The starting design was a 63-residue minibinder that laid two helices against a LIM zinc-binding domain-containing protein from Brachionus.

Target: MMEKYDWIPPCLDISEIKTFFKEFPIEKIPIHATQGINERKKNLFRQIPKQDISPNFCDHLKNKKTFQSYLKFTSKRDFSALDIGICMKNSNQDISCKNCDQNIEKDSIYVHASDRSTYLSKNYKNLYHPDCFKCSTCNEFLADLVYCMDKGKLYCMRHYGELFKSRCAICDEVS

Starting design: MDPEKIKKLQILVDHIVQAYENAQRDFEEDGGDPESVAQIVDNFRIDAEAYLIQLELLARKYQ

This is the structural model for those sequences.
Amino acid sequence: MMEKYDWIPPCLDISEIKTFFKEFPIEKIPIHATQGINERKKNLFRQIPKQDISPNFCDHLKNKKTFQSYLKFTSKRDFSALDIGICMKNSNQDISCKNCDQNIEKDSIYVHASDRSTYLSKNYKNLYHPDCFKCSTCNEFLADLVYCMDKGKLYCMRHYGELFKSRCAICDEVS
Amino acid sequence: MDPEKIKKLQILVDHIVQAYENAQRDFEEDGGDPESVAQIVDNFRIDAEAYLIQLELLARKYQ
Repeated sequence: MMEKYDWIPPCLDISEIKTFFKEFPIEKIPIHATQGINERKKNLFRQIPKQDISPNFCDHLKNKKTFQSYLKFTSKRDFSALDIGICMKNSNQDISCKNCDQNIEKDSIYVHASDRSTYLSKNYKNLYHPDCFKCSTCNEFLADLVYCMDKGKLYCMRHYGELFKSRCAICDEVS
Repeated sequence: MDPEKIKKLQILVDHIVQAYENAQRDFEEDGGDPESVAQIVDNFRIDAEAYLIQLELLARKYQ
């Protein structure tokens, strides 16, 4: 193996992996013994907050109403928004990136983000250049292609949670 | 189960396997240095926790 990656998109051969990373800044490519490894681990830590995954990591759930709101949020996220991007090779020249509206080149790799929140989720308009597969809030690359989708926009799990905490004050029991 | 959902769960399993292989490679390269060993273990723990959390979340979603 000419280059030793600490993470690669699954199911891609060597040439496809290089195509996937083609437009990434070198410091964000997780090549062994480079800064890219540290960047990926930082993003994994930041994007996947343990308190949003399990109530065992959130000591702020002091009453049943707050706990029920937490369960409603995590259930909604898990059922409707959370998924993993799938890499595919473009054999069709007439497709565009949903993030930048630019053409996805023939024979390049793109990321498909399925939207399973509606019956119409077989709509394949959620196609992205790999370097456009980013959180809409912080503009960081979605670590390991893990995303949440809300109203057609991509978020990391952290910033997806911030949308609801901010909007509906889920952890605020003023009532 | 939907074949696409099965493929996504398999991708997460592949990520866990990759984290294990990275740790093995790092031990082969740097395992003689105690400070490097501590870092290798820590890196593997971080990756394993992240992937296992993701796997659990999607597995629940696909039930």

The first helix ran along the target's D6, W7 and P10, reaching its H32 at one end and its D83, I84 and I86 at the other. The second covered the target's I48, I53, L82 and V146, flanked by charged contacts. All structures and binding effects described here were computed, and however plausible, none was measured. Residues belong to the binder unless assigned to the target.

Step 1 introduced I46E, A50I and L57Q. I46 had no stable contact, A50 grazed the target's L44, and L57 lay against the target's I53 and L82. The variant ranked higher and became the working design. E46 formed a salt bridge with the target's K41, I50 packed against the target's L44 and F45, and Q57 hydrogen-bonded to the target's D78. Fuller packing and better polar pairing probably outweighed losses nearby, including the bridge from D47 to the target's R40.

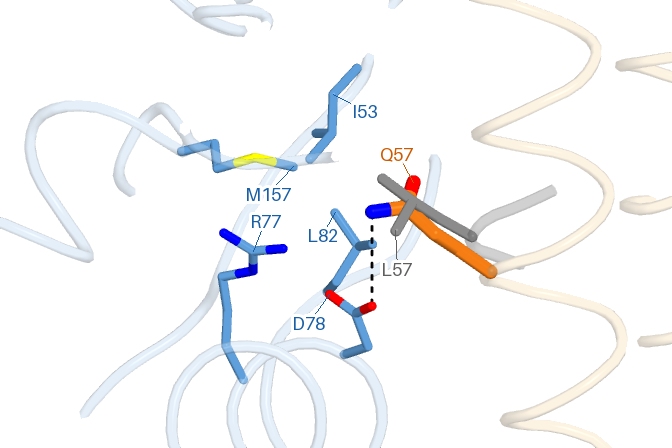
L57Q beside the target's I53, D78 and L82, with the old side chain gray, the new one orange and target residues blue. Throughout, dashed lines are the polar contacts of just the one model drawn; a bond that most other predictions lack is treated as absent in the text.

Step 2 combined R25E with E46I. R25 had bonded to the target's D6 and H32, and E46 to its K41. This pair was expected to reduce affinity and was dropped. No reliable pose emerged, but both salt bridges were necessarily removed, and E25 may have been repelled by the target's D6.

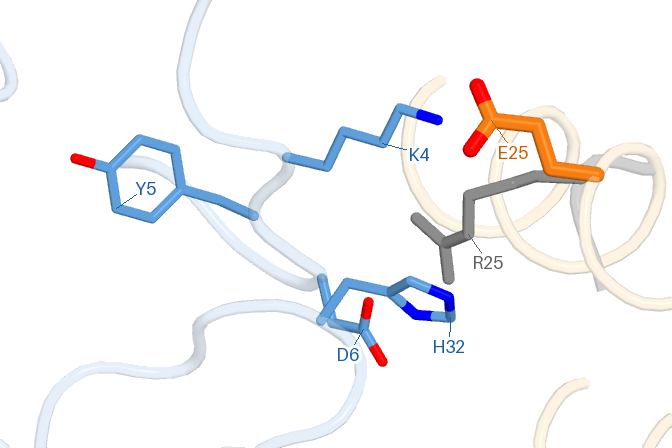
R25E, overlaid on the earlier pose, near the target's D6 and H32.

In step 3, E46T replaced the partner of the target's K41, and I53E a residue resting on the target's own I53. The variant ranked lower. Its placement was uncertain, though losing a charge pair and putting a carboxylate against a hydrophobic side chain were both plausible costs.

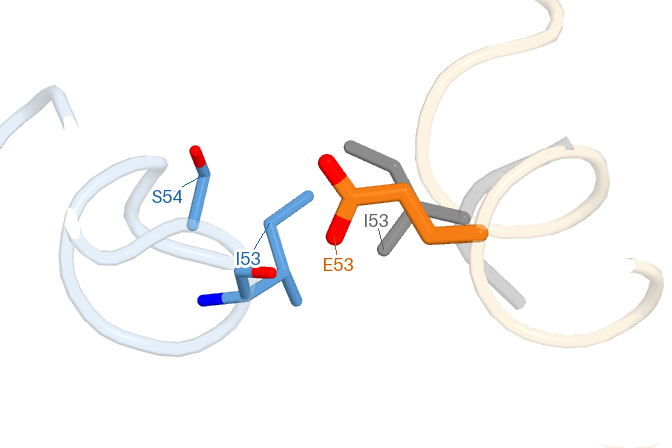
I53E near the target's I53 and S54.

Step 4 made K8E, D26N and Y62I. K8 and Y62 had both bonded to the target's D83, while D26 only brushed its H32. Reduced affinity was predicted. The binder could not be positioned with confidence; the target's D83 may have lost its partners while gaining an unfavorable acidic neighbor.

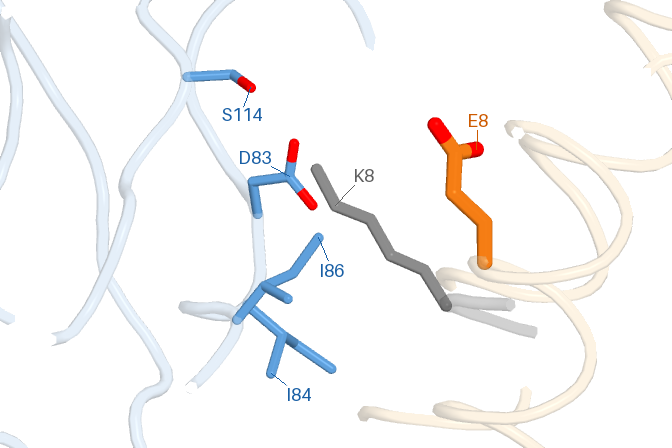
K8E beside the target's D83, I84, I86 and S114.

Step 5 paired H15N with E46R, altering a residue that packed and hydrogen-bonded against the target's W7 and the one that bridged to its K41. The result ranked far lower, without a dependable pose. Asparagine offered less surface to the tryptophan, and arginine probably turned attraction to the lysine into repulsion.

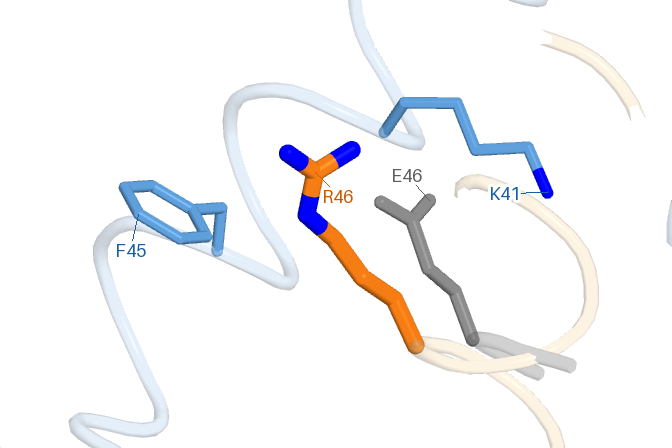
E46R near the target's K41 and F45.

Step 6 comprised K5L, R25Q, E49D and Y51W. K5 had grazed the target's R116, R25 and E49 had bridged to its D6 and K50, and Y51 had hydrogen-bonded to its R40 and D144. A large reduction in affinity was expected. The pose was unresolved, but removing the arginine's charge, shortening the acid and losing the tyrosine hydroxyl could each have weakened a polar anchor.

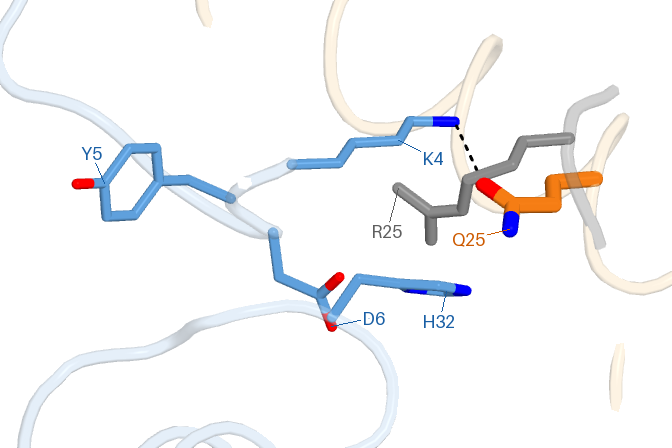
R25Q near the target's D6 and H32.

Step 7 tested K7R and L12G. K7 had made only glancing contact with the target's C11 and I86, and L12 with its I84. The variant ranked far lower and had no trustworthy pose. Such marginal contacts did not explain the drop, although glycine may have destabilized the first helix.

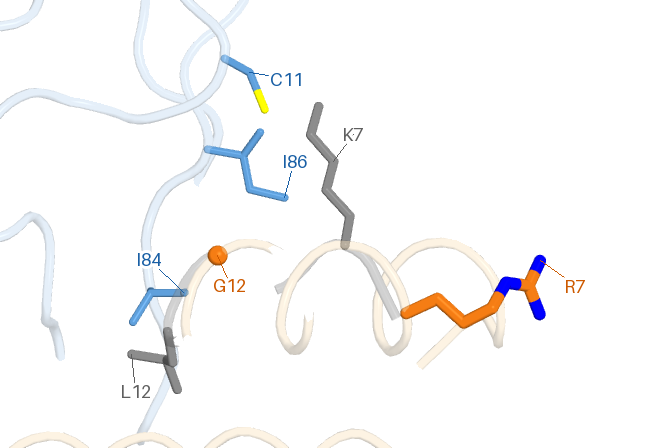
K7R and L12G, overlaid on the earlier pose, near the target's C11, I84 and I86.

In step 8, L12K changed the same leucine near the target's I84, and E49K replaced the salt-bridge partner of the target's K50. Affinity was predicted to fall sharply. No placement was convincing, but K49 would have faced a like charge. Together with step 7, this hinted that L12 also helped support the binder's fold.

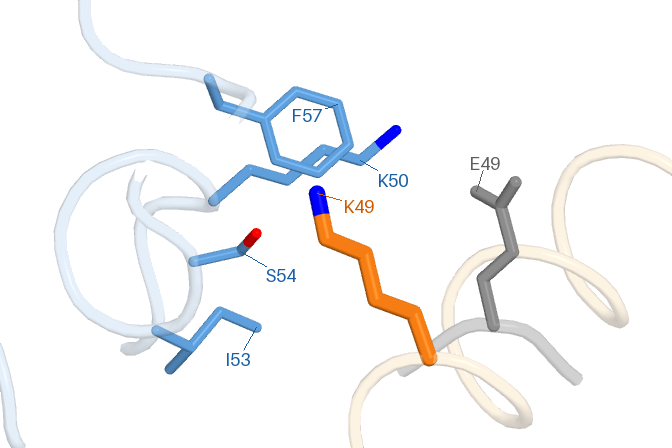
E49K, overlaid on the earlier pose, near the target's K50, I53 and F57.

Step 9 introduced D47E and Y62F, where D47 had bridged to the target's K41 and Y62 had hydrogen-bonded to its D83. The pair was expected to enhance affinity and was carried forward. The pose shifted: E47 bridged to the target's R40, F62 made no lasting contact, and I11, D14 and H15 gained packing on the target's I86, P10 and I84, respectively. The longer acid may have allowed a better seating, and the hydroxyl at position 62 appeared dispensable.

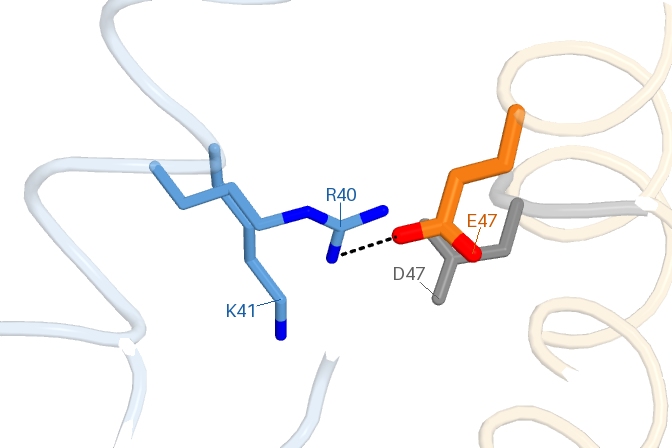
D47E beside the target's R40 and K41.

Step 10 made K5Q, H15Y, D30A and L52A. Only H15 had a steady interface role, hydrogen-bonding to the target's W7 and packing against its W7, P10, I84 and D144. The variant ranked higher and became the working design. In another shift of pose, Y15 packed against the target's W7 and D144 and hydrogen-bonded to the latter's backbone. Q5 just reached the target's R116, and the alanines stayed clear. Tyrosine's longer reach was a likely contributor, though it was not tested alone.

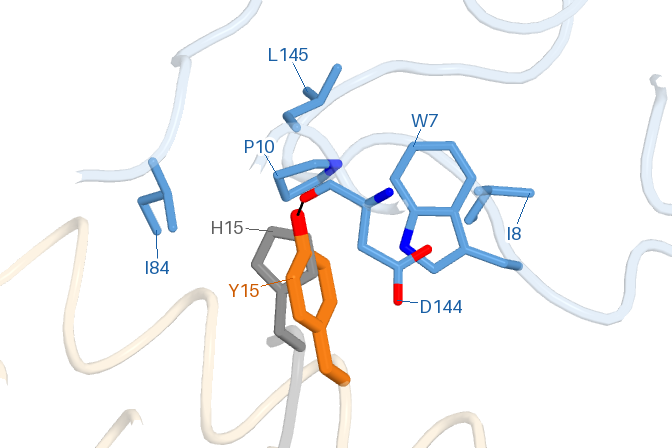
H15Y among the target's W7, P10, I84 and D144.

Step 11 combined Y15Q, F27L and Q57L. Y15 had spanned the target's W7 and D144, F27 lay outside the interface, and Q57 had engaged the target's D78 and L82. The combination ranked lower. Q15 made only a hydrogen bond to the target's W7, L27 remained out of contact, and L57 touched the target's D78 without bonding to it. Lost aromatic packing and a nonpolar group beside an acid probably both counted against it.

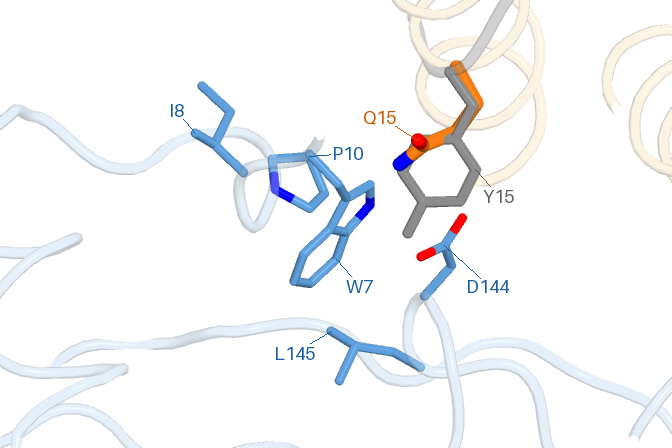
Y15Q near the target's W7, P10 and D144.

In step 12, V37A and L55F altered two residues with no persistent target contact. Enhanced affinity was predicted, and both substitutions entered the working design. Neither new residue engaged the target, so the contacts offered no explanation. Alanine's preference for helices or changed packing within the binder may have helped.

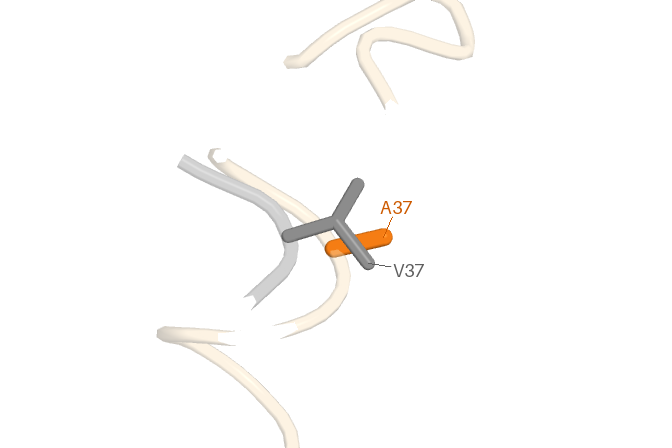
V37A, with no target residue close enough to be drawn.

Step 13 tested K7L, E21R and S36A, of which only the first replaced an interface residue, resting on the target's I86. The ranking was essentially unchanged, and the working design was kept. L7 packed on the same isoleucine, apparently standing in for the hydrocarbon part of lysine, while R21 and A36 stayed off the target.

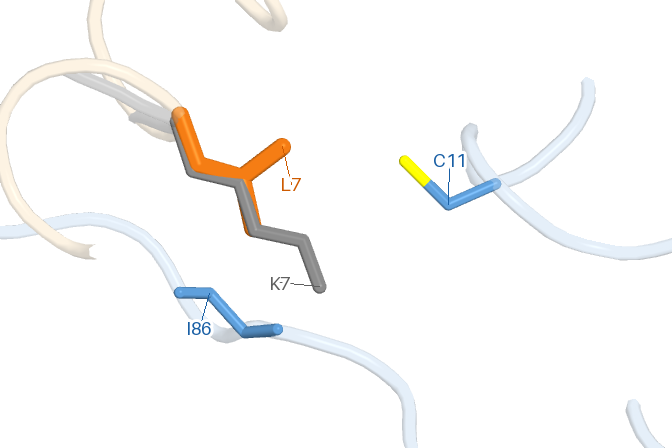
K7L near the target's C11 and I86.

Step 14 applied only K7L and S36A, again replacing the lysine on the target's I86 and a noncontacting serine. This too ranked level with the working design and was not adopted. L7 held its contact, although E4 and D14 lost packing on the target's I86 and P10. Comparison with step 13 suggested that E21R mattered little.

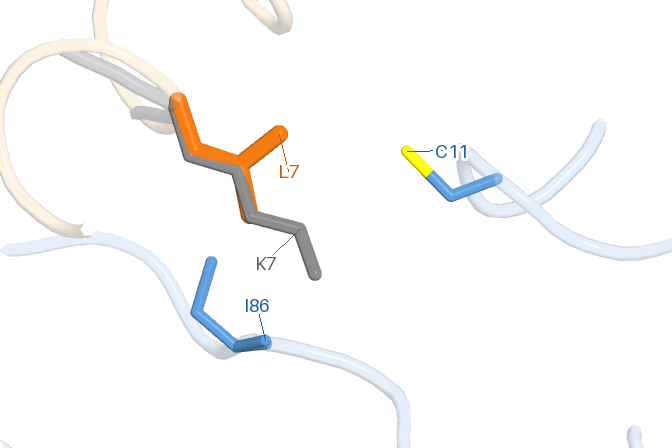
K7L beside the target's C11 and I86.

Step 15 joined K7L, at the target's I86, to F27L and P34E, both away from the interface. No appreciable change in affinity was expected, and the variant was set aside. L7 now lay against the target's C11, while D14 and Y15 lost contact with the target's P10. This edge of the interface seemed tolerant of small rearrangements.

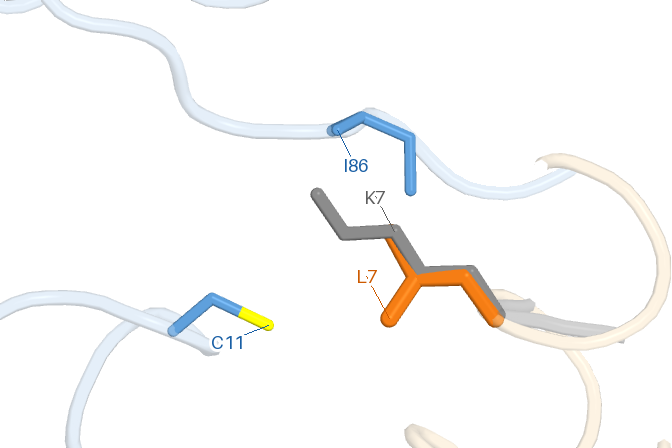
K7L with the target's C11 and I86.

Step 16 comprised N22Q, R25Y, E47Q and Q54H. N22 and R25 had bonded to the target's D6, E47 had bridged to its R40, and Q54 had packed on its V146. The variant ranked far lower. Q22 hydrogen-bonded to the target's D6 and H32, Y25 packed on its K4 and H32, Q47 hydrogen-bonded to its R40, and H54 touched its L82 and V146. These neutral contacts probably could not replace the salt bridges lost at positions 25 and 47, and between K61 and the target's D83.

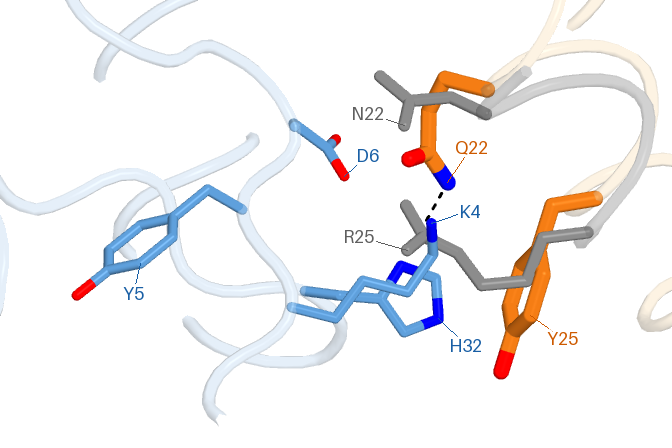
N22Q and R25Y near the target's K4, D6 and H32.

Step 17 made D2Q, K7Y, D14E and Y51F. D2 had no steady contact, K7 and D14 had rested on the target's I86 and P10, and Y51 had hydrogen-bonded to its R40 and D144. The substitutions were expected to reduce affinity greatly. Y7 and E14 both gained contact with the target's C11, but F51 disengaged, and K8 and E46 lost some packing. The missing hydroxyl was a likely cause, consistent with Y51W in step 6.

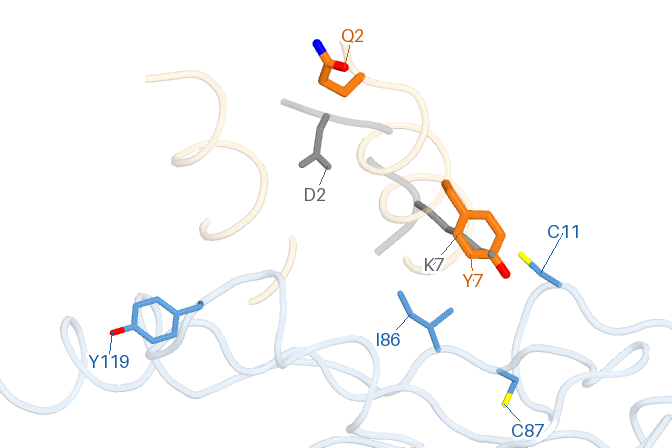
K7Y and D2Q, with the target's C11, I86, C87 and Y119.

In step 18, the substitutions were E29D, E49Q and K61R. E29 had hydrogen-bonded to the target's H32, E49 had packed on its F57, and K61 had bonded to its L82 backbone and D83. The outcome was a much lower ranking. D29 scarcely reached the histidine, and Q49 lost contact. R61 bonded to the backbone of the target's D78 and L82, but gave up the salt bridge and approached the target's positive R116. Even similar side chains seemed unable to reproduce the required geometry.

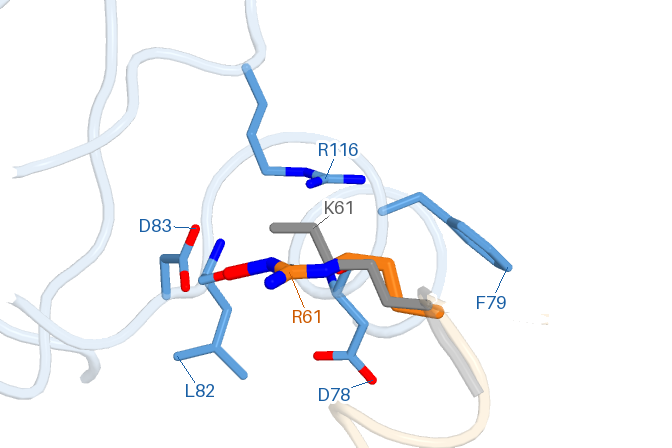
K61R among the target's D78, F79, L82, D83 and R116.

Step 19 combined K7E, K8E, E47D and L58F. K7 had packed on the target's I86, K8 and E47 had bridged to its D83 and R40, and L58 had rested on its L82. Predicted affinity dropped steeply, and the pose was indeterminate. As in step 4, E8 probably faced a like charge, while the shorter D47 and bulkier F58 may have added to the mismatch.

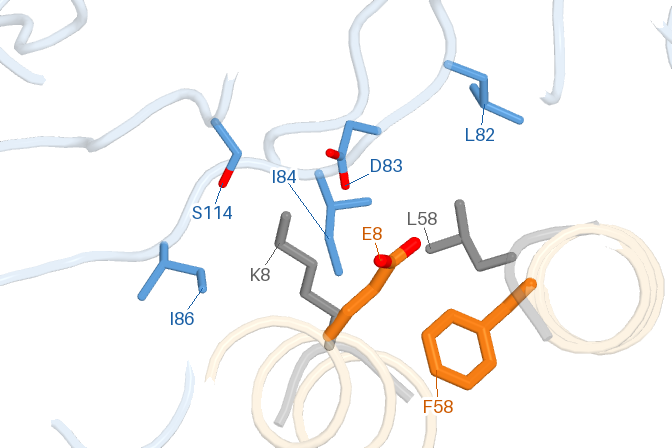
K8E and L58F, overlaid on the earlier pose, near the target's L82, D83, I84 and I86.

The best design overall came from step 12 and carried the substitutions of steps 1, 9, 10 and 12. It ranked far higher than the start, with a confidently predicted interface.

Final design: MDPEQIKKLQILVDYIVQAYENAQRDFEEAGGDPESAAQIVDNFREEAEIYAIQFEQLARKFQ

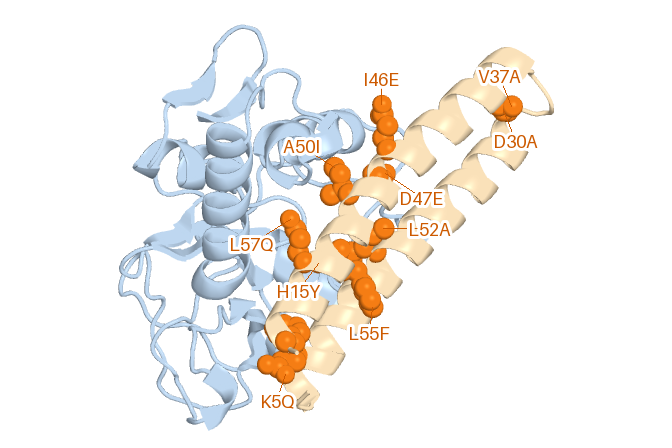
The final complex, with the target pale blue, the binder pale orange and side chains that differ from the start as orange spheres.

Because substitutions were tested in groups, individual preferences remained inferences. The predictions favored positive side chains facing the target's acids, with K8 and K61 at its D83 and R25 at its D6, and glutamate at position 47 facing its R40. They also favored glutamates at 29, 46 and 49, although in the final pose the latter two packed on the target's F45 and F57 rather than forming salt bridges. Tyrosine suited position 15, between the target's W7 and D144, and position 51, where a hydroxyl could reach its R40 and D144. Aliphatic residues at 50, 53 and 58 covered the target's F45, I48, I53 and L82, while glutamine suited position 57 beside its D78. Position 7 tolerated leucine. The predictions argued against reversing or neutralizing the paired charges, shortening the interface glutamates, removing the hydroxyl at 51, and placing glycine or lysine at 12.